# Fitting a nanobody to a phage protein

How does a binder cover greasy side chains while also satisfying the charged groups around them? That is the problem at this site on a phage protein from Bacteroidota, where leucines lie among glutamates, aspartates and a lysine. Burying a leucine is usually favorable, but stripping water from a charge is costly unless a partner takes its place.

The target, possibly one domain of a larger protein: MPQILTQKEVTDLLGSKVGRRRKAIFFGKEIESLKKGEGLLITHKEWKDTTKLKTKPSTYYYNKYNKDSKNKILSIASVVDDYLLTKMV

The starting nanobody: QVQLVESGGGSVQAGGSLRLSCAASGQVSSIRLYGWFRQAPGKEREGVAALRTSGGTTYYADSVKGRFTVSLDNAKNTVYLQMNSLKPEDTALYYCAAMNFSIVNFFNPERYGYWGQGTQVTVSA

All structures and outcomes here are computed predictions, untested by experiment. Residues are numbered sequentially along each chain, not by an antibody scheme.

The nanobody uses all three binding loops. Arg32 in CDR1 and Arg52 in CDR2 form salt bridges with target Glu46 and Asp82 respectively, while CDR3 pairs its backbone with a target strand. Each variant is made from, and compared with, the best design so far, called the template.

## Around the target strand

Q: What happens on changing isoleucine 103 to threonine? This CDR3 residue only grazes target Leu34, Gly39 and Leu41.

A: It is a predicted loss, and the variant has no reliable placement on the target. Such light contacts do not explain why.

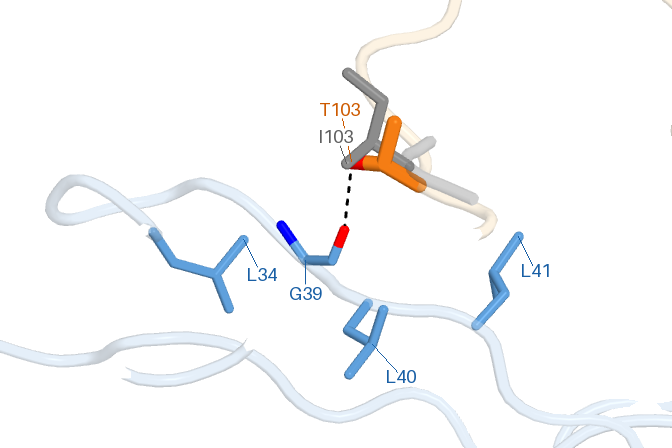
Isoleucine 103 to threonine, with the old side chain gray, the new one orange and target Leu34, Gly39, Leu40 and Leu41 blue. Each close-up shows one of several predicted models, with close polar atoms joined by dashes; only those that persist from model to model count as bonds in the text.

Q: What about serine 54 to aspartate with asparagine 100 to histidine? Ser54 in CDR2 hydrogen bonds to target Thr43, and Asn100 in CDR3 brushes target Glu30.

A: The prediction is about level, so the template stays. Asp54 keeps the bond and rests against Thr43, but sits near the like charge of target Glu46. His100 finds no lasting contact, and binder Arg32 gains packing with Glu46. Benefits and costs may cancel.

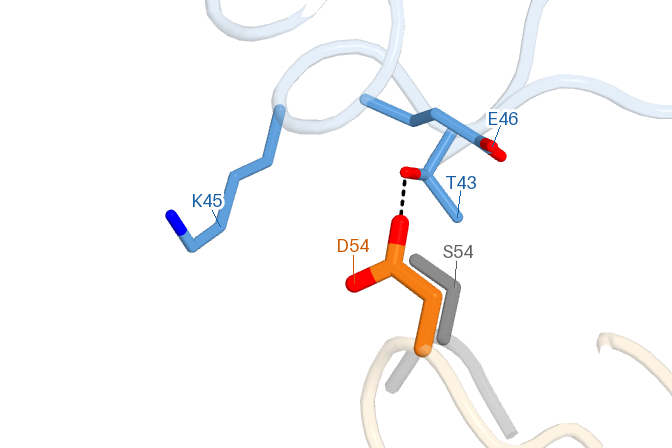
Serine 54 to aspartate, beside target Thr43, Lys45 and Glu46.

Q: How does arginine 111 to tyrosine fare? In CDR3, Arg111 hydrogen bonds to the backbone of target Ser33 and lies against Glu38, forming a salt bridge.

A: A loss is predicted, with no clear binding arrangement. A bulky neutral ring probably cannot replace the arginine's polar contacts.

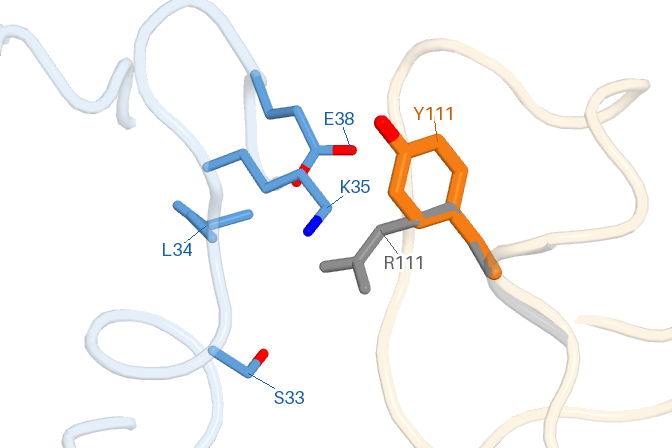
Arginine 111 to tyrosine, overlaid on the template's pose near target Ser33 and Glu38.

Q: What does phenylalanine 101 to leucine do? This CDR3 ring sits against target Glu30 and Leu40.

A: The prediction hardly moves, and Phe101 stays. Leucine reaches the same residues, suggesting that hydrophobic bulk matters more here than aromaticity.

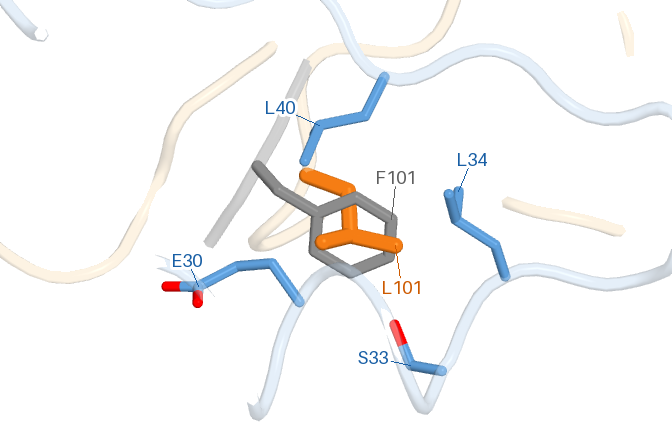
Phenylalanine 101 to leucine, beside target Glu30 and Leu40.

Q: And phenylalanine 101 to lysine with serine 102 to tyrosine? Phe101 meets target Glu30 and Leu40, while its neighbor Ser102 shares a backbone hydrogen bond with target Leu41.

A: The pair gives a predicted loss and an uncertain placement. The cause could be charge at a packing position, bulk beside the strand, or both.

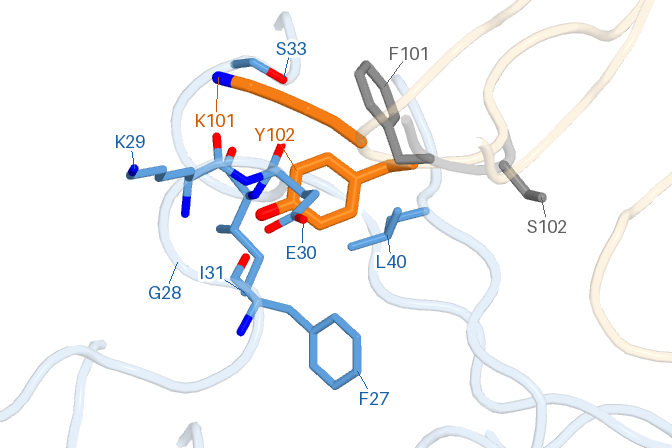
Phenylalanine 101 to lysine and serine 102 to tyrosine, overlaid on the template's pose near target Glu30 and Leu40.

## Facing target Leu41

Q: What comes of serine 102 to alanine? The serine's only contact is that backbone bond to target Leu41.

A: This is a predicted gain, and Ala102 enters the template. The bond persists, and binder Phe106 now leans on Leu41. Removing a hydroxyl likely suits these nonpolar surroundings.

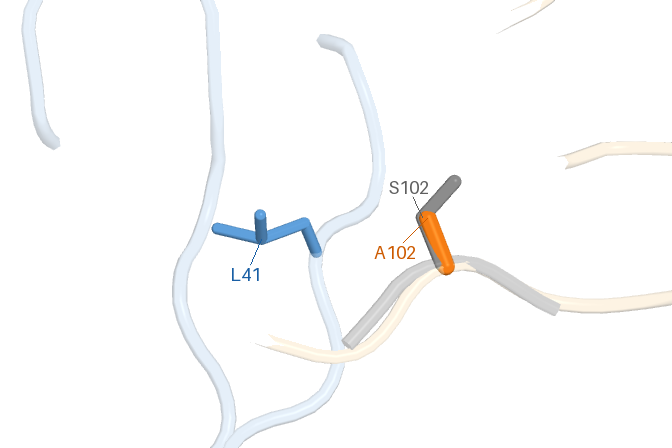
Serine 102 to alanine, beside target Leu41.

Q: What about alanine 102 to valine? Alanine also holds target Leu41 through the backbone alone.

A: Valine brings a predicted gain and is carried forward. It keeps the bond and adds packing against Leu41, while binder Ile103 settles onto target Leu34 and Glu38. Its branched side chain favors extended backbones, so it may support the strand pairing as well as fill space.

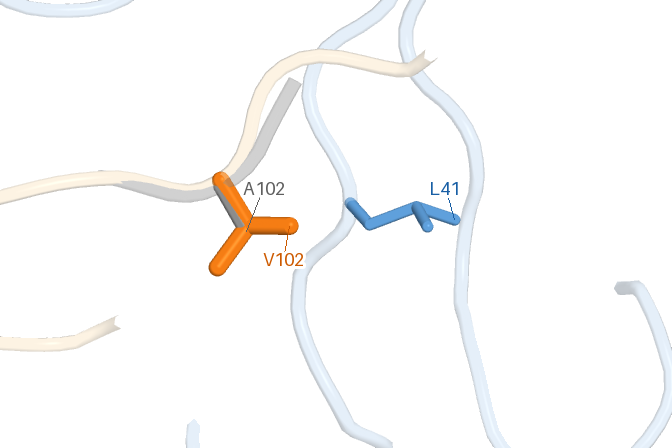
Alanine 102 to valine, beside target Leu41.

Q: How does valine 102 to phenylalanine fare? Val102 both bonds to and nestles against target Leu41.

A: The predicted loss is large, and no dependable complex emerges. The ring is probably too big to fit where the backbones meet.

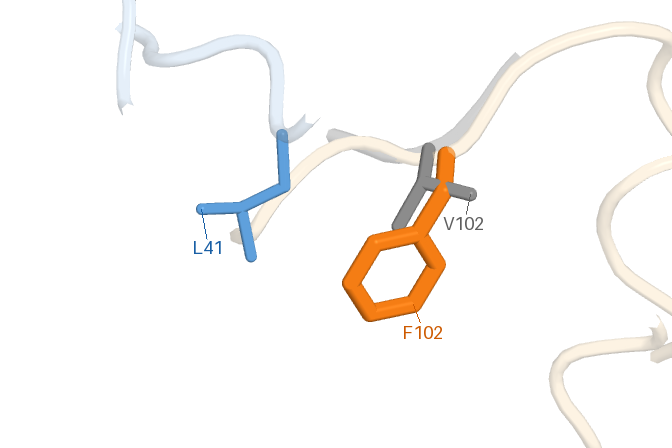
Valine 102 to phenylalanine, beside target Leu41.

Q: And valine 102 to aspartate, at the same contact with target Leu41?

A: A large loss is predicted, leaving the nanobody's position unresolved. Aspartate is close to valine in size, so the likely cost is burying a charge against a leucine.

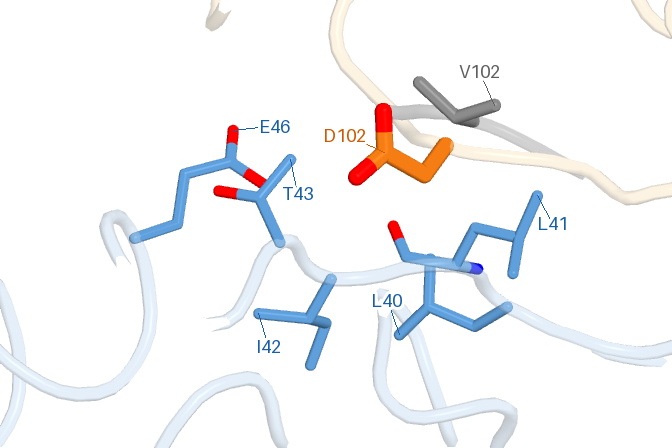
Valine 102 to aspartate, overlaid on the template's pose near target Leu41, Thr43 and Glu46.

## The charged rim

Q: What does arginine 52 to glutamine do? In the current template, this CDR2 arginine lies on target Leu41 and forms salt bridges with Glu46 and Asp82.

A: It causes a large predicted loss, with no convincing placement. Glutamine is shorter and neutral, which suggests that the arginine's charge, reach or both are important.

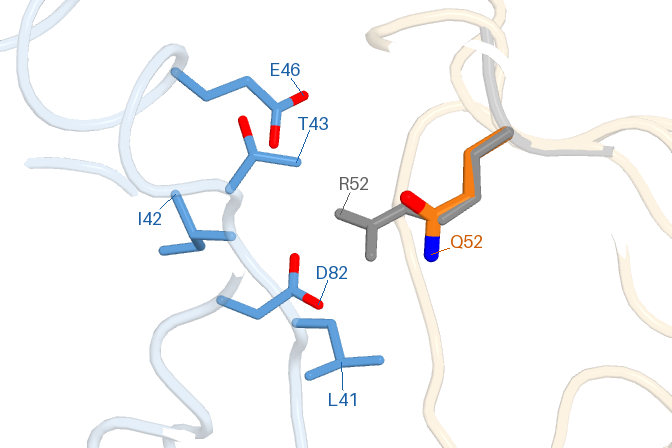
Arginine 52 to glutamine, overlaid on the template's pose near target Leu41, Glu46 and Asp82.

Q: What about valine 102 to methionine with arginine 111 to aspartate? Val102 contacts target Leu41, while Arg111 bonds to the backbone of target Ser33 and pairs with Glu38.

A: Together they produce a large predicted loss, and the complex is poorly defined. Asp111 may repel Glu38 and methionine may fit badly, but the effects cannot be separated.

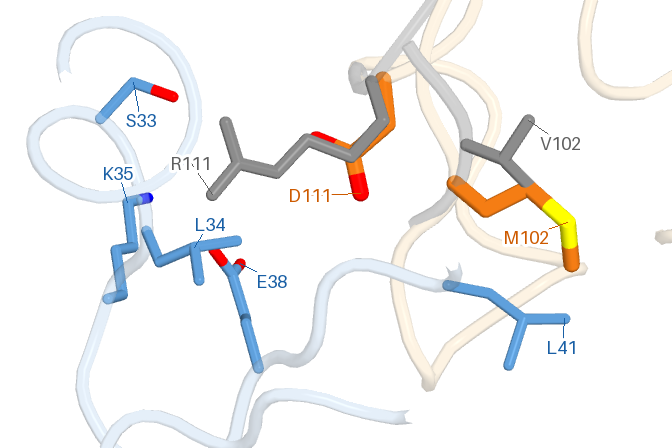
Valine 102 to methionine and arginine 111 to aspartate, with target Ser33, Glu38 and Leu41.

Q: What comes of isoleucine 103 to threonine with asparagine 105 to proline? Ile103 now touches target Leu34 and Glu38, while Asn105, also in CDR3, has no regular target partner.

A: The result is a predicted gain, and both mutations join the template. Thr103 keeps the Leu34 contact and Pro105 skims Glu38. New hydrogen bonds link binder Asn108 to target Glu38 and binder Arg111 to target Ser33.

Proline may stiffen the loop in a useful shape, though it is not tried alone. Thr103 was a predicted loss in the starting design, so its effect may depend on its neighbors or simply be outweighed here.

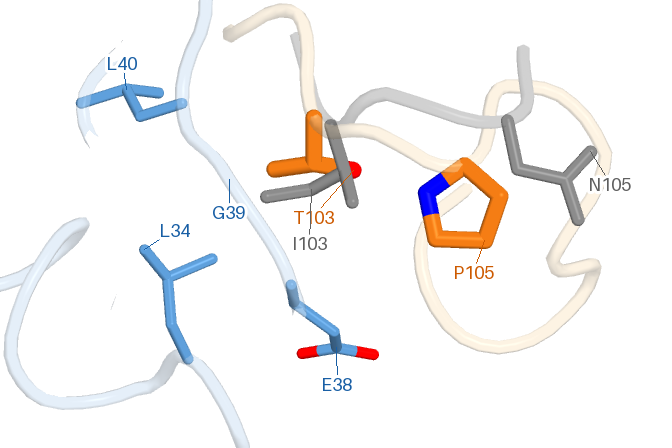
Isoleucine 103 to threonine and asparagine 105 to proline, beside target Leu34 and Glu38.

Q: How does glycine 55 to lysine fare with arginine 111 to histidine? Gly55 in CDR2 makes no lasting target contact, whereas Arg111 has hydrogen bonds to target Ser33 and a salt bridge to Glu38.

A: A gain is predicted, and both are kept. Lys55 forms a salt bridge with target Asp82, while His111 fits against Ser33 and Glu38 and hydrogen bonds to the latter. The new bridge may make up for the one surrendered, but neither mutation can claim the credit alone.

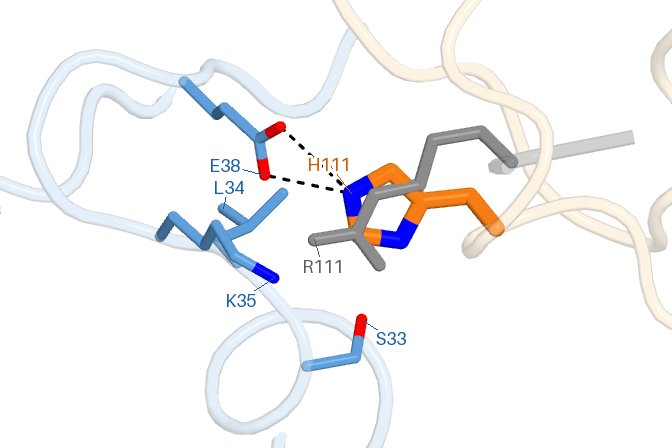
Arginine 111 to histidine, beside target Ser33 and Glu38.

## The strand and its flanks

Q: What about arginine 52 to isoleucine with valine 102 to methionine? Both old residues touch target Leu41, and Arg52 also pairs with target Asp82.

A: This is a large predicted loss. Met102 retains the backbone bond and packing with Leu41, but Ile52 has no consistent contact. That points toward the missing arginine, although methionine may contribute.

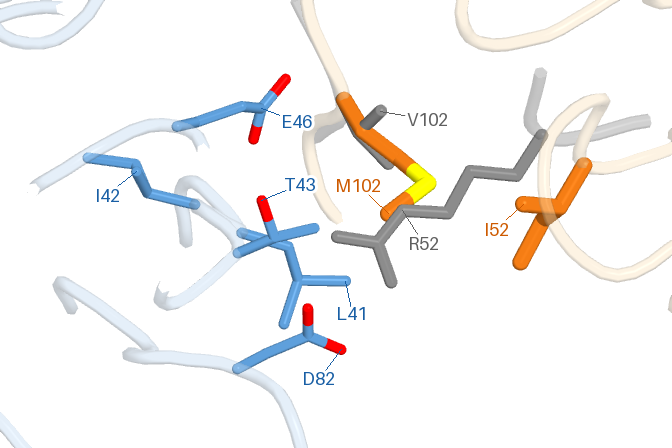
Arginine 52 to isoleucine and valine 102 to methionine, with target Leu41, Glu46 and Asp82.

Q: And valine 102 to tryptophan with glutamate 110 to arginine? Val102 sits on target Leu41, and Glu110 in CDR3 forms a salt bridge with target Lys35.

A: The variant suffers a large predicted loss and cannot be placed with confidence. Tryptophan may crowd the strand, and Arg110 would face a like charge. Either could be responsible.

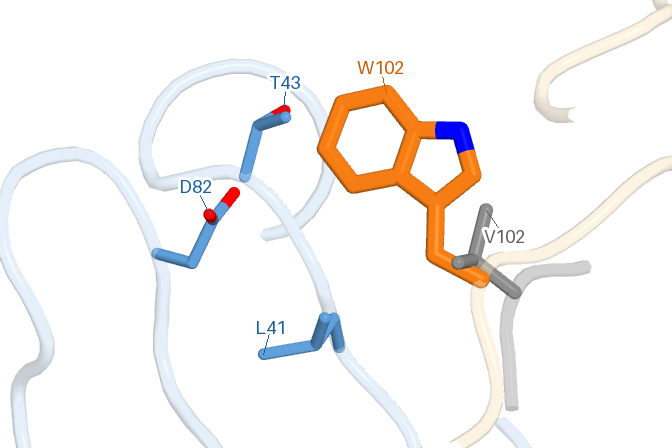
Valine 102 to tryptophan, with target Leu41, Thr43 and Asp82.

Q: What comes of valine 102 to isoleucine with phenylalanine 106 to alanine? Both CDR3 side chains press against target Leu41.

A: The prediction is essentially unchanged, and the template stands. Ile102 preserves valine's contacts, while Ala106 loses touch with the target and binder Thr103 slips off target Leu34. Either those contacts matter little or isoleucine compensates for them.

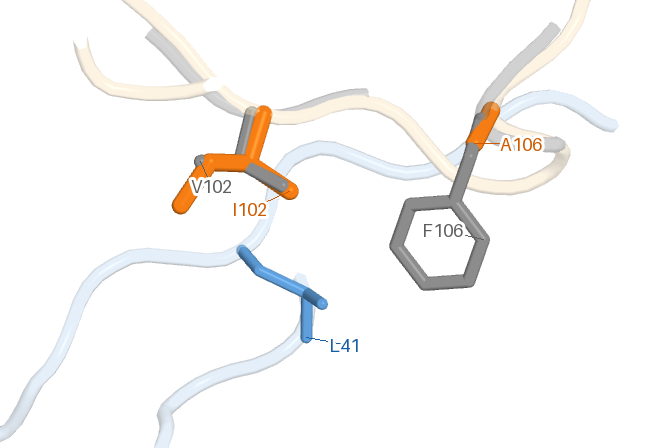
Valine 102 to isoleucine and phenylalanine 106 to alanine, beside target Leu41.

Q: How does valine 104 to lysine fare with histidine 111 to phenylalanine? Val104 in CDR3 shares a backbone bond with target Gly39 and touches Leu41. His111 contacts target Ser33 and hydrogen bonds to Glu38.

A: A large predicted loss follows. Lys104 keeps valine's contacts, and Phe111 lies against target Ser33, Leu34 and Glu38 without the hydrogen bond. Placing a charge near Leu41 and taking a polar partner from Glu38 are both plausible costs.

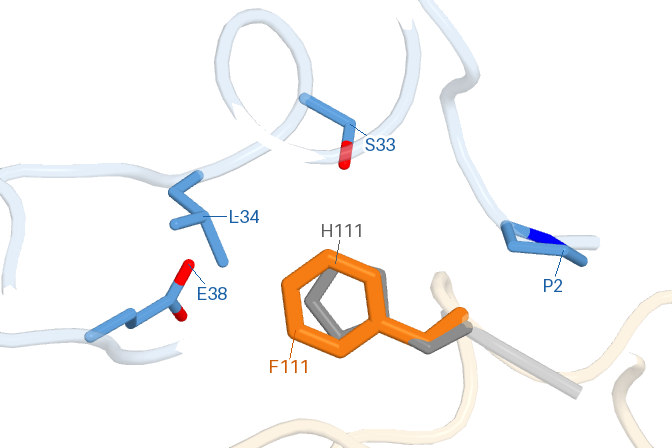
Histidine 111 to phenylalanine, with target Ser33, Leu34 and Glu38.

## The whole interface

The best design carries Lys55, Val102, Thr103, Pro105 and His111. It shows a large predicted gain over the start, with a confidently modelled interface.

Its sequence: QVQLVESGGGSVQAGGSLRLSCAASGQVSSIRLYGWFRQAPGKEREGVAALRTSKGTTYYADSVKGRFTVSLDNAKNTVYLQMNSLKPEDTALYYCAAMNFVTVPFFNPEHYGYWGQGTQVTVSA

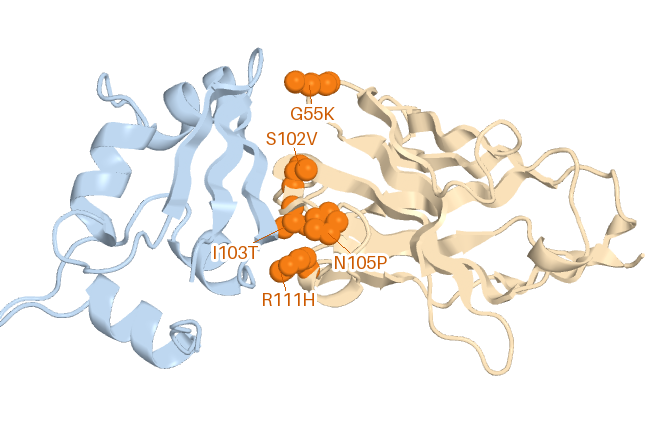
The final complex, with the target pale blue, the binder pale orange and side chains that differ from the start as orange spheres.

The predictions favor a binder whose positions 102 and 104 pair backbones with target Leu41 and Gly39 and cover Leu41 with nonpolar side chains. Valine serves at both. At 102, isoleucine appears tolerable, whereas phenylalanine and aspartate each bring large predicted losses. Position 101 accepts phenylalanine or leucine.

Around that center, the predictions favor complementary polar groups: binder Arg52 and Lys55 at target Asp82, Arg32 at target Glu46, Glu110 at target Lys35, and hydrogen bond donors at 108 and 111 for target Glu38. The evidence is strongest for Arg52, while several of the others rest on modelled contacts or paired mutations.

The changes to avoid are removing Arg52 and putting an aromatic ring or an acid at 102. Tyrosine at 111 is also disfavored. Judging only from paired mutations, so are methionine at 102, lysine at 101 or 104, arginine at 110, and aspartate or phenylalanine at 111.